# Designing a nanobody against a cyanobacterial DUF6883 protein

The target is a DUF6883 domain-containing protein from Cyanobacteriota, possibly a single domain of it: MKLPNGHLADLGNKIEEYSLNLNHQAGKNKAILFASKLGITLENAELLKQALKEAAINEDVIIQKTNEYGTHYNMKFWLQTEVGESLILAAWIIRSGETFPRLTNCYPVKK

The starting binder is a 119-residue nanobody: QVQLVESGGGLVQPGGSLRLSCAASGSILIFPVMGWYRQAPGEQRESVASMDSRGTTEYADSVKGRFTISRDNAKNTVALQMNSLKPEDTAVYYCHALRYRSSRVTVYWGQGTQVTVSS

Backbone model:
Amino acid sequence: MKLPNGHLADLGNKIEEYSLNLNHQAGKNKAILFASKLGITLENAELLKQALKEAAINEDVIIQKTNEYGTHYNMKFWLQTEVGESLILAAWIIRSGETFPRLTNCYPVKK
Amino acid sequence: QVQLVESGGGLVQPGGSLRLSCAASGSILIFPVMGWYRQAPGEQRESVASMDSRGTTEYADSVKGRFTISRDNAKNTVALQMNSLKPEDTAVYYCHALRYRSSRVTVYWGQGTQVTVSS
Repeated sequence: MKLPNGHLADLGNKIEEYSLNLNHQAGKNKAILFASKLGITLENAELLKQALKEAAINEDVIIQKTNEYGTHYNMKFWLQTEVGESLILAAWIIRSGETFPRLTNCYPVKK
Repeated sequence: QVQLVESGGGLVQPGGSLRLSCAASGSILIFPVMGWYRQAPGEQRESVASMDSRGTTEYADSVKGRFTISRDNAKNTVALQMNSLKPEDTAVYYCHALRYRSSRVTVYWGQGTQVTVSS
């Protein structure tokens, strides 16, 4: 199935504050992997944001769970840059009472 | 193989205009996102303008109101109209495209074209 209303996907600040933030204790390993595998850092974060927005429109998702906070979705897609390639896991929520997906997590995964 | 070739760079006086063009080796309909980045000497490559599959445009704050991105699907080109050019617009300008296929997003770059804004 496709991510509902994927064209309205909201990335919030998750990419800059967590996924690419080398100073974030819980997220710094993700930032290291983005840099080493794909050459993606805070300076060119728009590359990742554009890729996520396209994946949100086009990729199939799996419902992970539905709870009082909303419906949670996972997707995986390959991202290829001039530095290399990696499989990306992106997690989304459509909150109860809302109609659009919000990014909750994004990181390179090992095969 | 996908190839992107920029043209239209050059030397221009402050306040002048240039039109950059990016020709794709095939149909640009396979690129849901196309755009322009630039890199000045000693700086990181930065986003300038982009257009997504819905026709939604985004611009860097420093170029809003002066630059316009457009697509020509019949000619397989993406253009950047640059007006009211300033010395700080001096950079190598790179055409950029995303391709989505079979659960894979691929980032493509052109070779770049020099834009110099100088008296």

The site joins a helical face of the target, including L47, Q50, A51 and E54, to a strand running through F77–T81, with E59 and E85 nearby. Numbering is sequential along each chain rather than by an antibody scheme. All structures and changes in binding here are computed, not measured. Each trial alters the baseline, the best binder so far.

## Trial 1

What does L98F do in CDR3?

Result: Predicted affinity falls sharply. Binder L98 packs against target Q50, whereas the variant has no reliable placement. The rigid aromatic ring may be too bulky beside the helix.

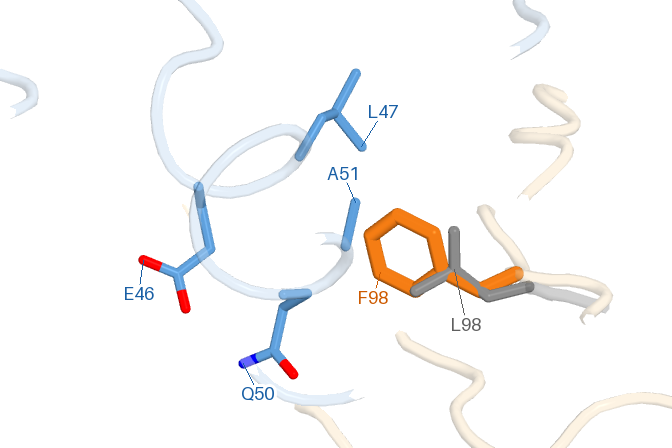
L98F beside target L47, Q50 and A51, with the old side chain gray, the new one orange and target residues blue. Throughout, dashed lines are the polar contacts of just the one model drawn; a bond that most other predictions lack is treated as absent in the text.

## Trial 2

How does R104N, also in CDR3, fare?

Result: It is predicted to be very harmful. Binder R104 lies against target W78, hydrogen-bonds to Q80 and forms a salt bridge with E85. Short, neutral asparagine probably cannot fill these roles, and the binding arrangement becomes uncertain.

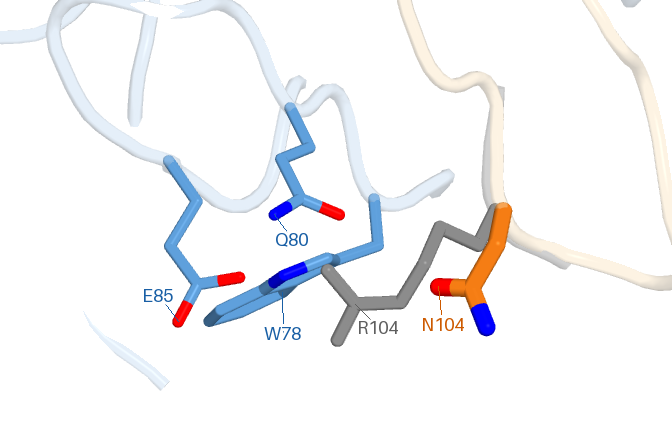
R104N with target W78, Q80 and E85.

## Trial 3

What happens with P32R/L98N/R104Q, spanning CDR1 and CDR3?

Result: The variant is much less likely to bind, by the model. In the baseline, binder P32 touches target E54. The substitutions add charge there, make position 98 polar and neutralize position 104. No dependable complex emerges, and their effects cannot be separated.

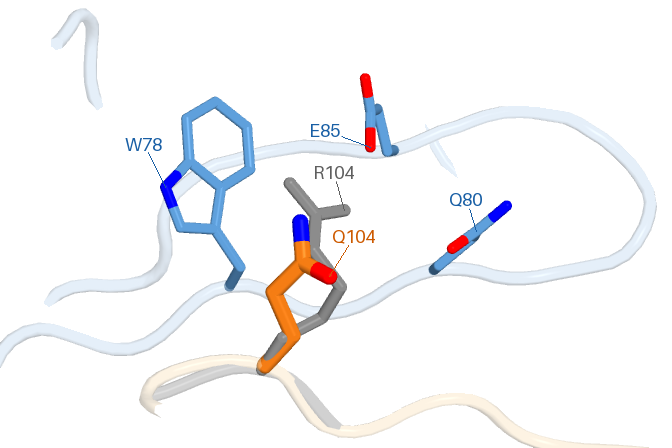
R104Q near target W78, Q80 and E85.

## Trial 4

How does P32V/R54L/R104H, touching each CDR, compare?

Result: It is predicted to bind far worse, with no settled orientation. Binder R54 only grazes target H7, so R104H is a likelier suspect: histidine is shorter than arginine and mostly uncharged. P32V may also contribute.

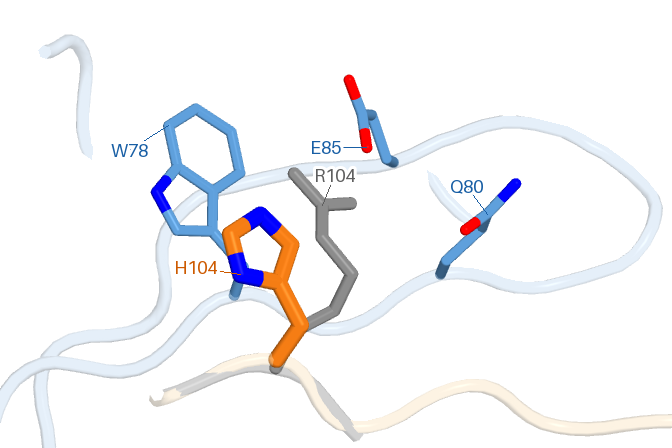
R104H alongside target W78, Q80 and E85.

## Trial 5

What follows from Y100F in CDR3?

Result: This substitution is predicted to weaken binding greatly. The ring still rests on target N58 and E59, but the hydrogen bond to E59 disappears. Only a hydroxyl is removed, which suggests that this bond matters.

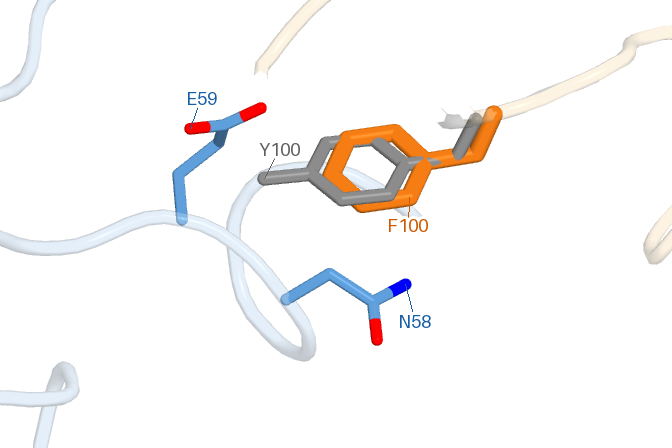
Y100F with target N58 and E59.

## Trial 6

What does R54T/L98V/Y100V do across CDR2 and CDR3?

Result: Predicted affinity drops steeply, and the model cannot place the binder with confidence. Valine shortens the reach toward target Q50 and, at binder position 100, removes both ring and hydroxyl. Either could matter, and R54T is not tested alone.

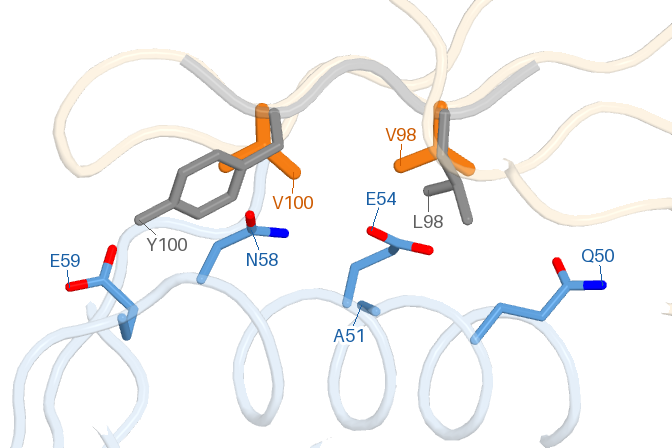
Y100V/L98V, laid onto the baseline's pose, with target Q50, E54, N58 and E59.

## Trial 7

How does S53F/E58D/R104Y, in the same loops, fare?

Result: The combination is predicted to be very harmful and gives no trustworthy complex. Binder S53 has no lasting contact, and binder E58 only brushes target E46 and K53. Losing arginine's charge near target E85 is a plausible cause, though unproven here.

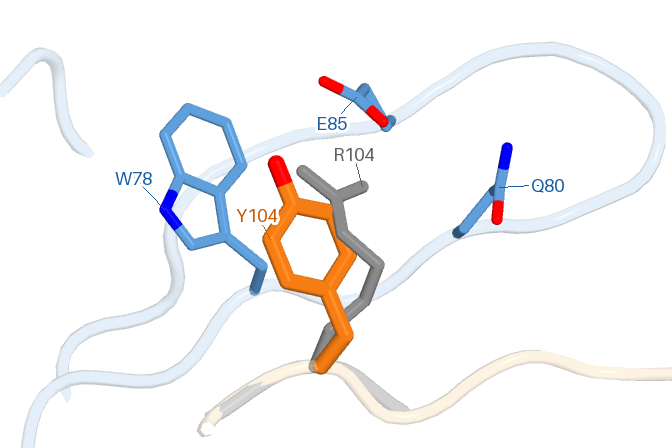
R104Y beside target W78, Q80 and E85.

## Trial 8

What about E58F/L98G/Y100F?

Result: By the model, binding becomes far less likely, and the binder's position is unresolved. Y100F is already costly alone. Glycine also strips away the side chain against target Q50, while the part played by E58F is unknown.

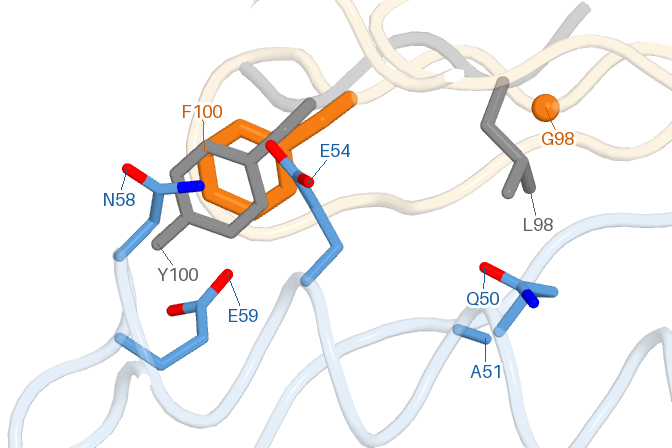
Y100F/L98G near target Q50, E54, N58 and E59.

## Trial 9

What does V107L do toward the end of CDR3?

Result: It is predicted to strengthen binding and becomes the baseline. Leucine keeps valine's backbone hydrogen bond with target Q80 and its packing on T81, and also reaches target L47. The longer side chain probably fills hydrophobic space between strand and helix. Binder L98 additionally touches target E54.

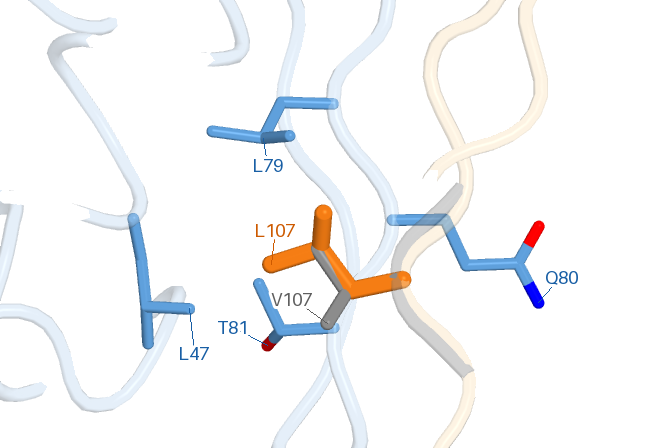
V107L among target L47, L79, Q80 and T81.

## Trial 10

How does L98F/R104H/L107D, all within CDR3, compare?

Result: Predicted affinity falls a long way, with no credible docking arrangement. L98F has already fared poorly alone, and R104H gives up arginine's charge. Aspartate puts a negative charge where leucine meets target L47, probably a further penalty.

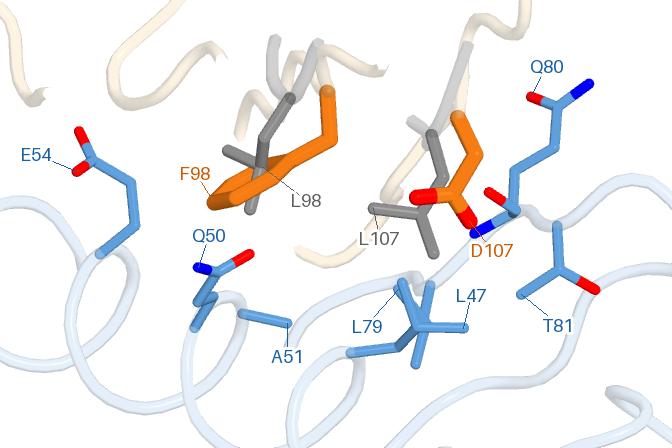
L107D/L98F, overlaid on the baseline's pose, with target L47, Q50, L79 and T81.

## Trial 11

What happens with V33N/L98Q/S103N in CDR1 and CDR3?

Result: The variant is predicted to bind much worse. Binder N33 packs on target Q50, and binder Q98 hydrogen-bonds to the backbone of target L47 and A51 while losing contact with E54. Binder N103 keeps serine's backbone bond with target W78 but loses its hydrogen bond to E59. The new polar contacts apparently fail to repay the losses.

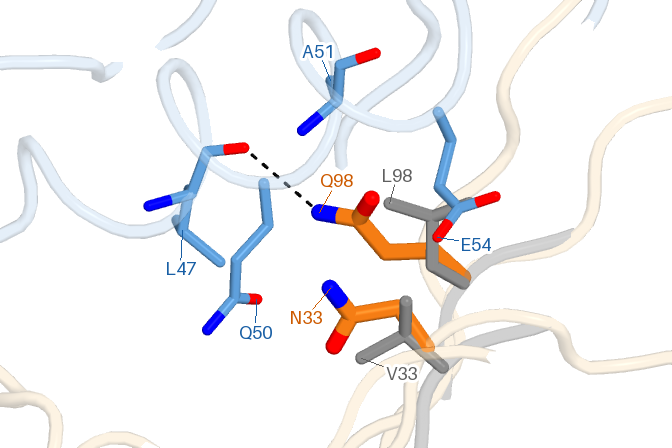
L98Q/V33N with target L47, Q50, A51 and E54.

## Trial 12

What does R104F/T106N/L107I do along CDR3?

Result: It is predicted to weaken binding severely. Binder F104 still lies on target W78 but loses the Q80 hydrogen bond and E85 salt bridge. Binder N106 hydrogen-bonds to Q80, where threonine only packs, and I107 trades target T81 for L79. The polar losses at 104 may dominate, but are not isolated.

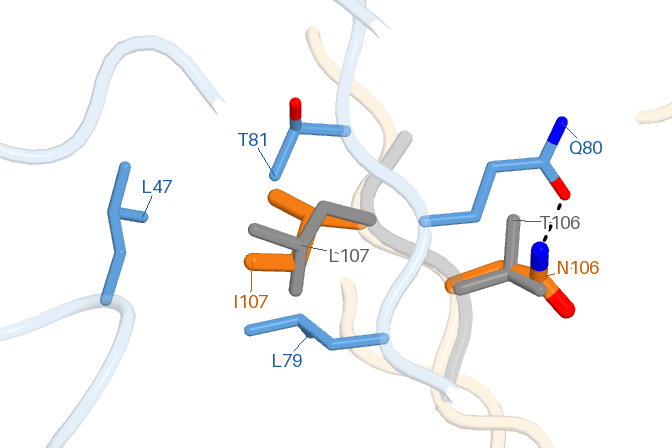
L107I/T106N beside target L47, L79, Q80 and T81.

## Trial 13

How does R54W/E58D/R104Q fare?

Result: These substitutions are predicted to be very harmful together. Binder W54 gains packing on target I57. However, binder D58 loses the salt bridge that E58 makes with target K53 in this baseline, while staying near the like-charged target E46. Binder Q104 retains target W78 and Q80 but loses E85. The lost charge pairs are a reasonable explanation.

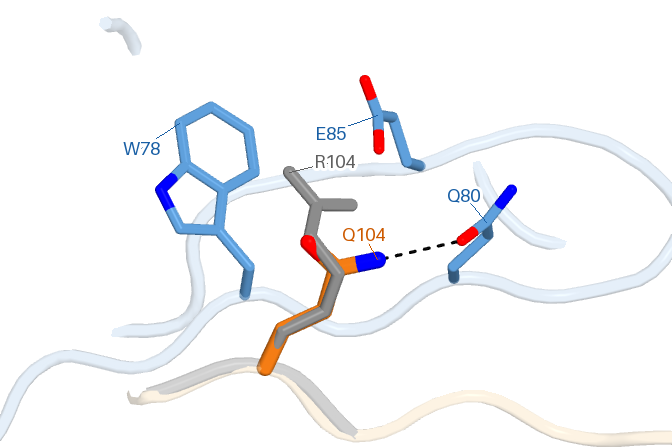
R104Q with target W78, Q80 and E85.

## Trial 14

What follows from V105I in CDR3?

Result: It is predicted to be harmless, with no clear gain, so the baseline stays. Isoleucine preserves packing on target A51, F77 and L79 and backbone bonds with W78 and Q80, and also touches A55. This hydrophobic pocket seems to accept either β-branched residue.

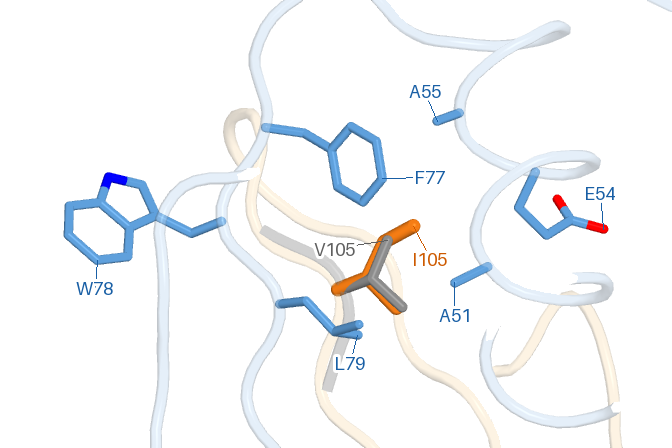
V105I among target A51, A55, F77 and L79.

## Trial 15

What does P32F/S53R/V105I do across the three CDRs?

Result: Predicted affinity rises substantially, and all three substitutions enter the baseline. Binder F32 extends proline's contact with target E54 to Q50 and A51. Binder R53, replacing a serine with no steady partner, forms a salt bridge with E54. Binder I105 keeps valine's contacts.

Elsewhere, binder W109 gains a hydrogen bond to target E82 as binder R45 loses its salt bridge there. Binder S47 leaves target E46, and binder L98 leaves target E54. Since V105I alone changes little, the gain probably comes from P32F, S53R or both.

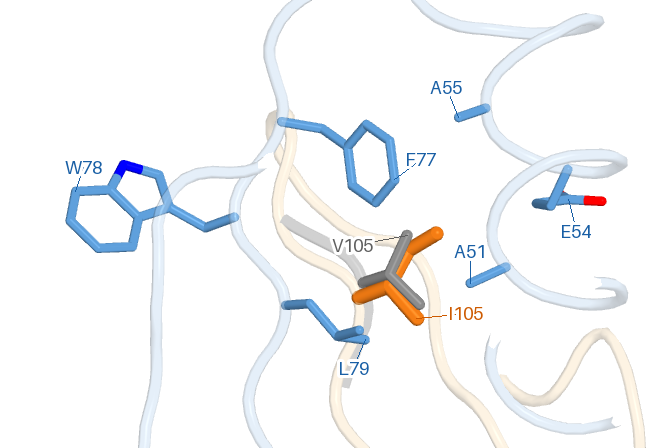
V105I near target A51, F77, W78 and L79.

## Trial 16

How does F32R/V33A/I105L compare?

Result: It is far less likely to bind, by the model. Binder R32 forms a salt bridge with target E54 and hydrogen-bonds to N58, but the ring's packing and binder R53's bridge to E54 are gone. Binder A33 loses target Q50, while L105 keeps isoleucine's partners. The binder shifts, and new hydrogen bonds from its H96 and T106 apparently do not compensate.

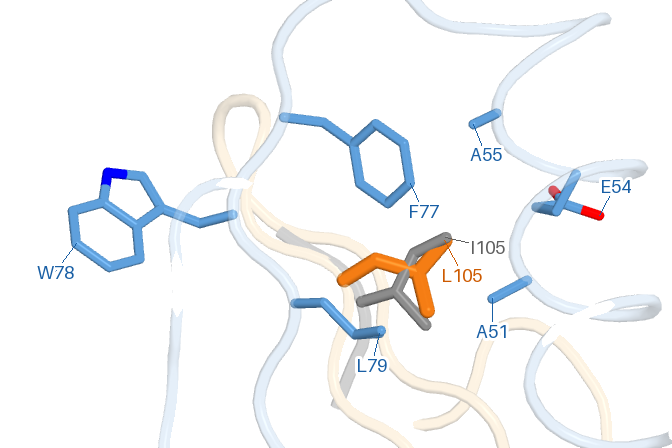
I105L with target A51, F77, W78 and L79.

## Trial 17

What does F32K do in CDR1?

Result: The variant is predicted to bind far worse. Lysine pairs with target E54 but gives up packing on Q50 and A51. Binder R53 loses its bridge to E54, and V33 loses target Q50. Despite some new framework contacts, the charge seems merely to displace an existing salt bridge while sacrificing the ring's coverage.

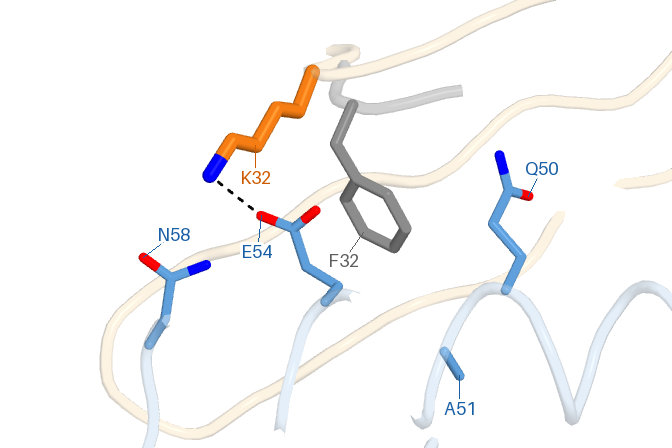
F32K beside target Q50, A51, E54 and N58.

## The best design

The design from trial 15 carries P32F/S53R/V105I/V107L. It has a confidently modelled interface and is predicted to bind far better than the start.

Its sequence is: QVQLVESGGGLVQPGGSLRLSCAASGSILIFFVMGWYRQAPGEQRESVASMDRRGTTEYADSVKGRFTISRDNAKNTVALQMNSLKPEDTAVYYCHALRYRSSRITLYWGQGTQVTVSS

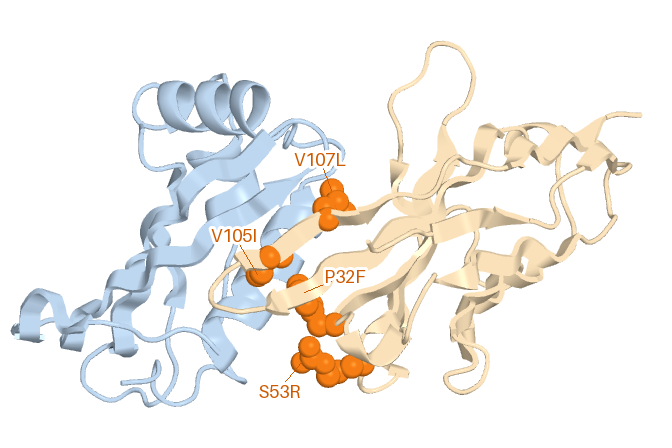
The whole final complex, with the target pale blue, the binder pale orange and side chains that differ from the start as orange spheres.

## What this target wants

The predictions favor a CDR3 whose backbone pairs with target W78 and Q80 through binder positions 103, 105 and 107. Valine or isoleucine at 105 suits the pocket of target A51, F77 and L79, while leucine at 107 reaches target L47.

Around that core, they favor binder Y100, and probably S103, for hydrogen bonds to target E59, and the long, positive R104 for target Q80 and E85. Against the helix, they favor binder L98 and F32 for packing, with R53 supplying the charge for target E54.

They argue against removing the hydroxyl at binder position 100, neutralizing 104, placing an aromatic ring at 98 or replacing the ring at 32 with a positive charge. Polar residues at 98 and an acid at 107 also look unfavorable, though they appear only in combinations.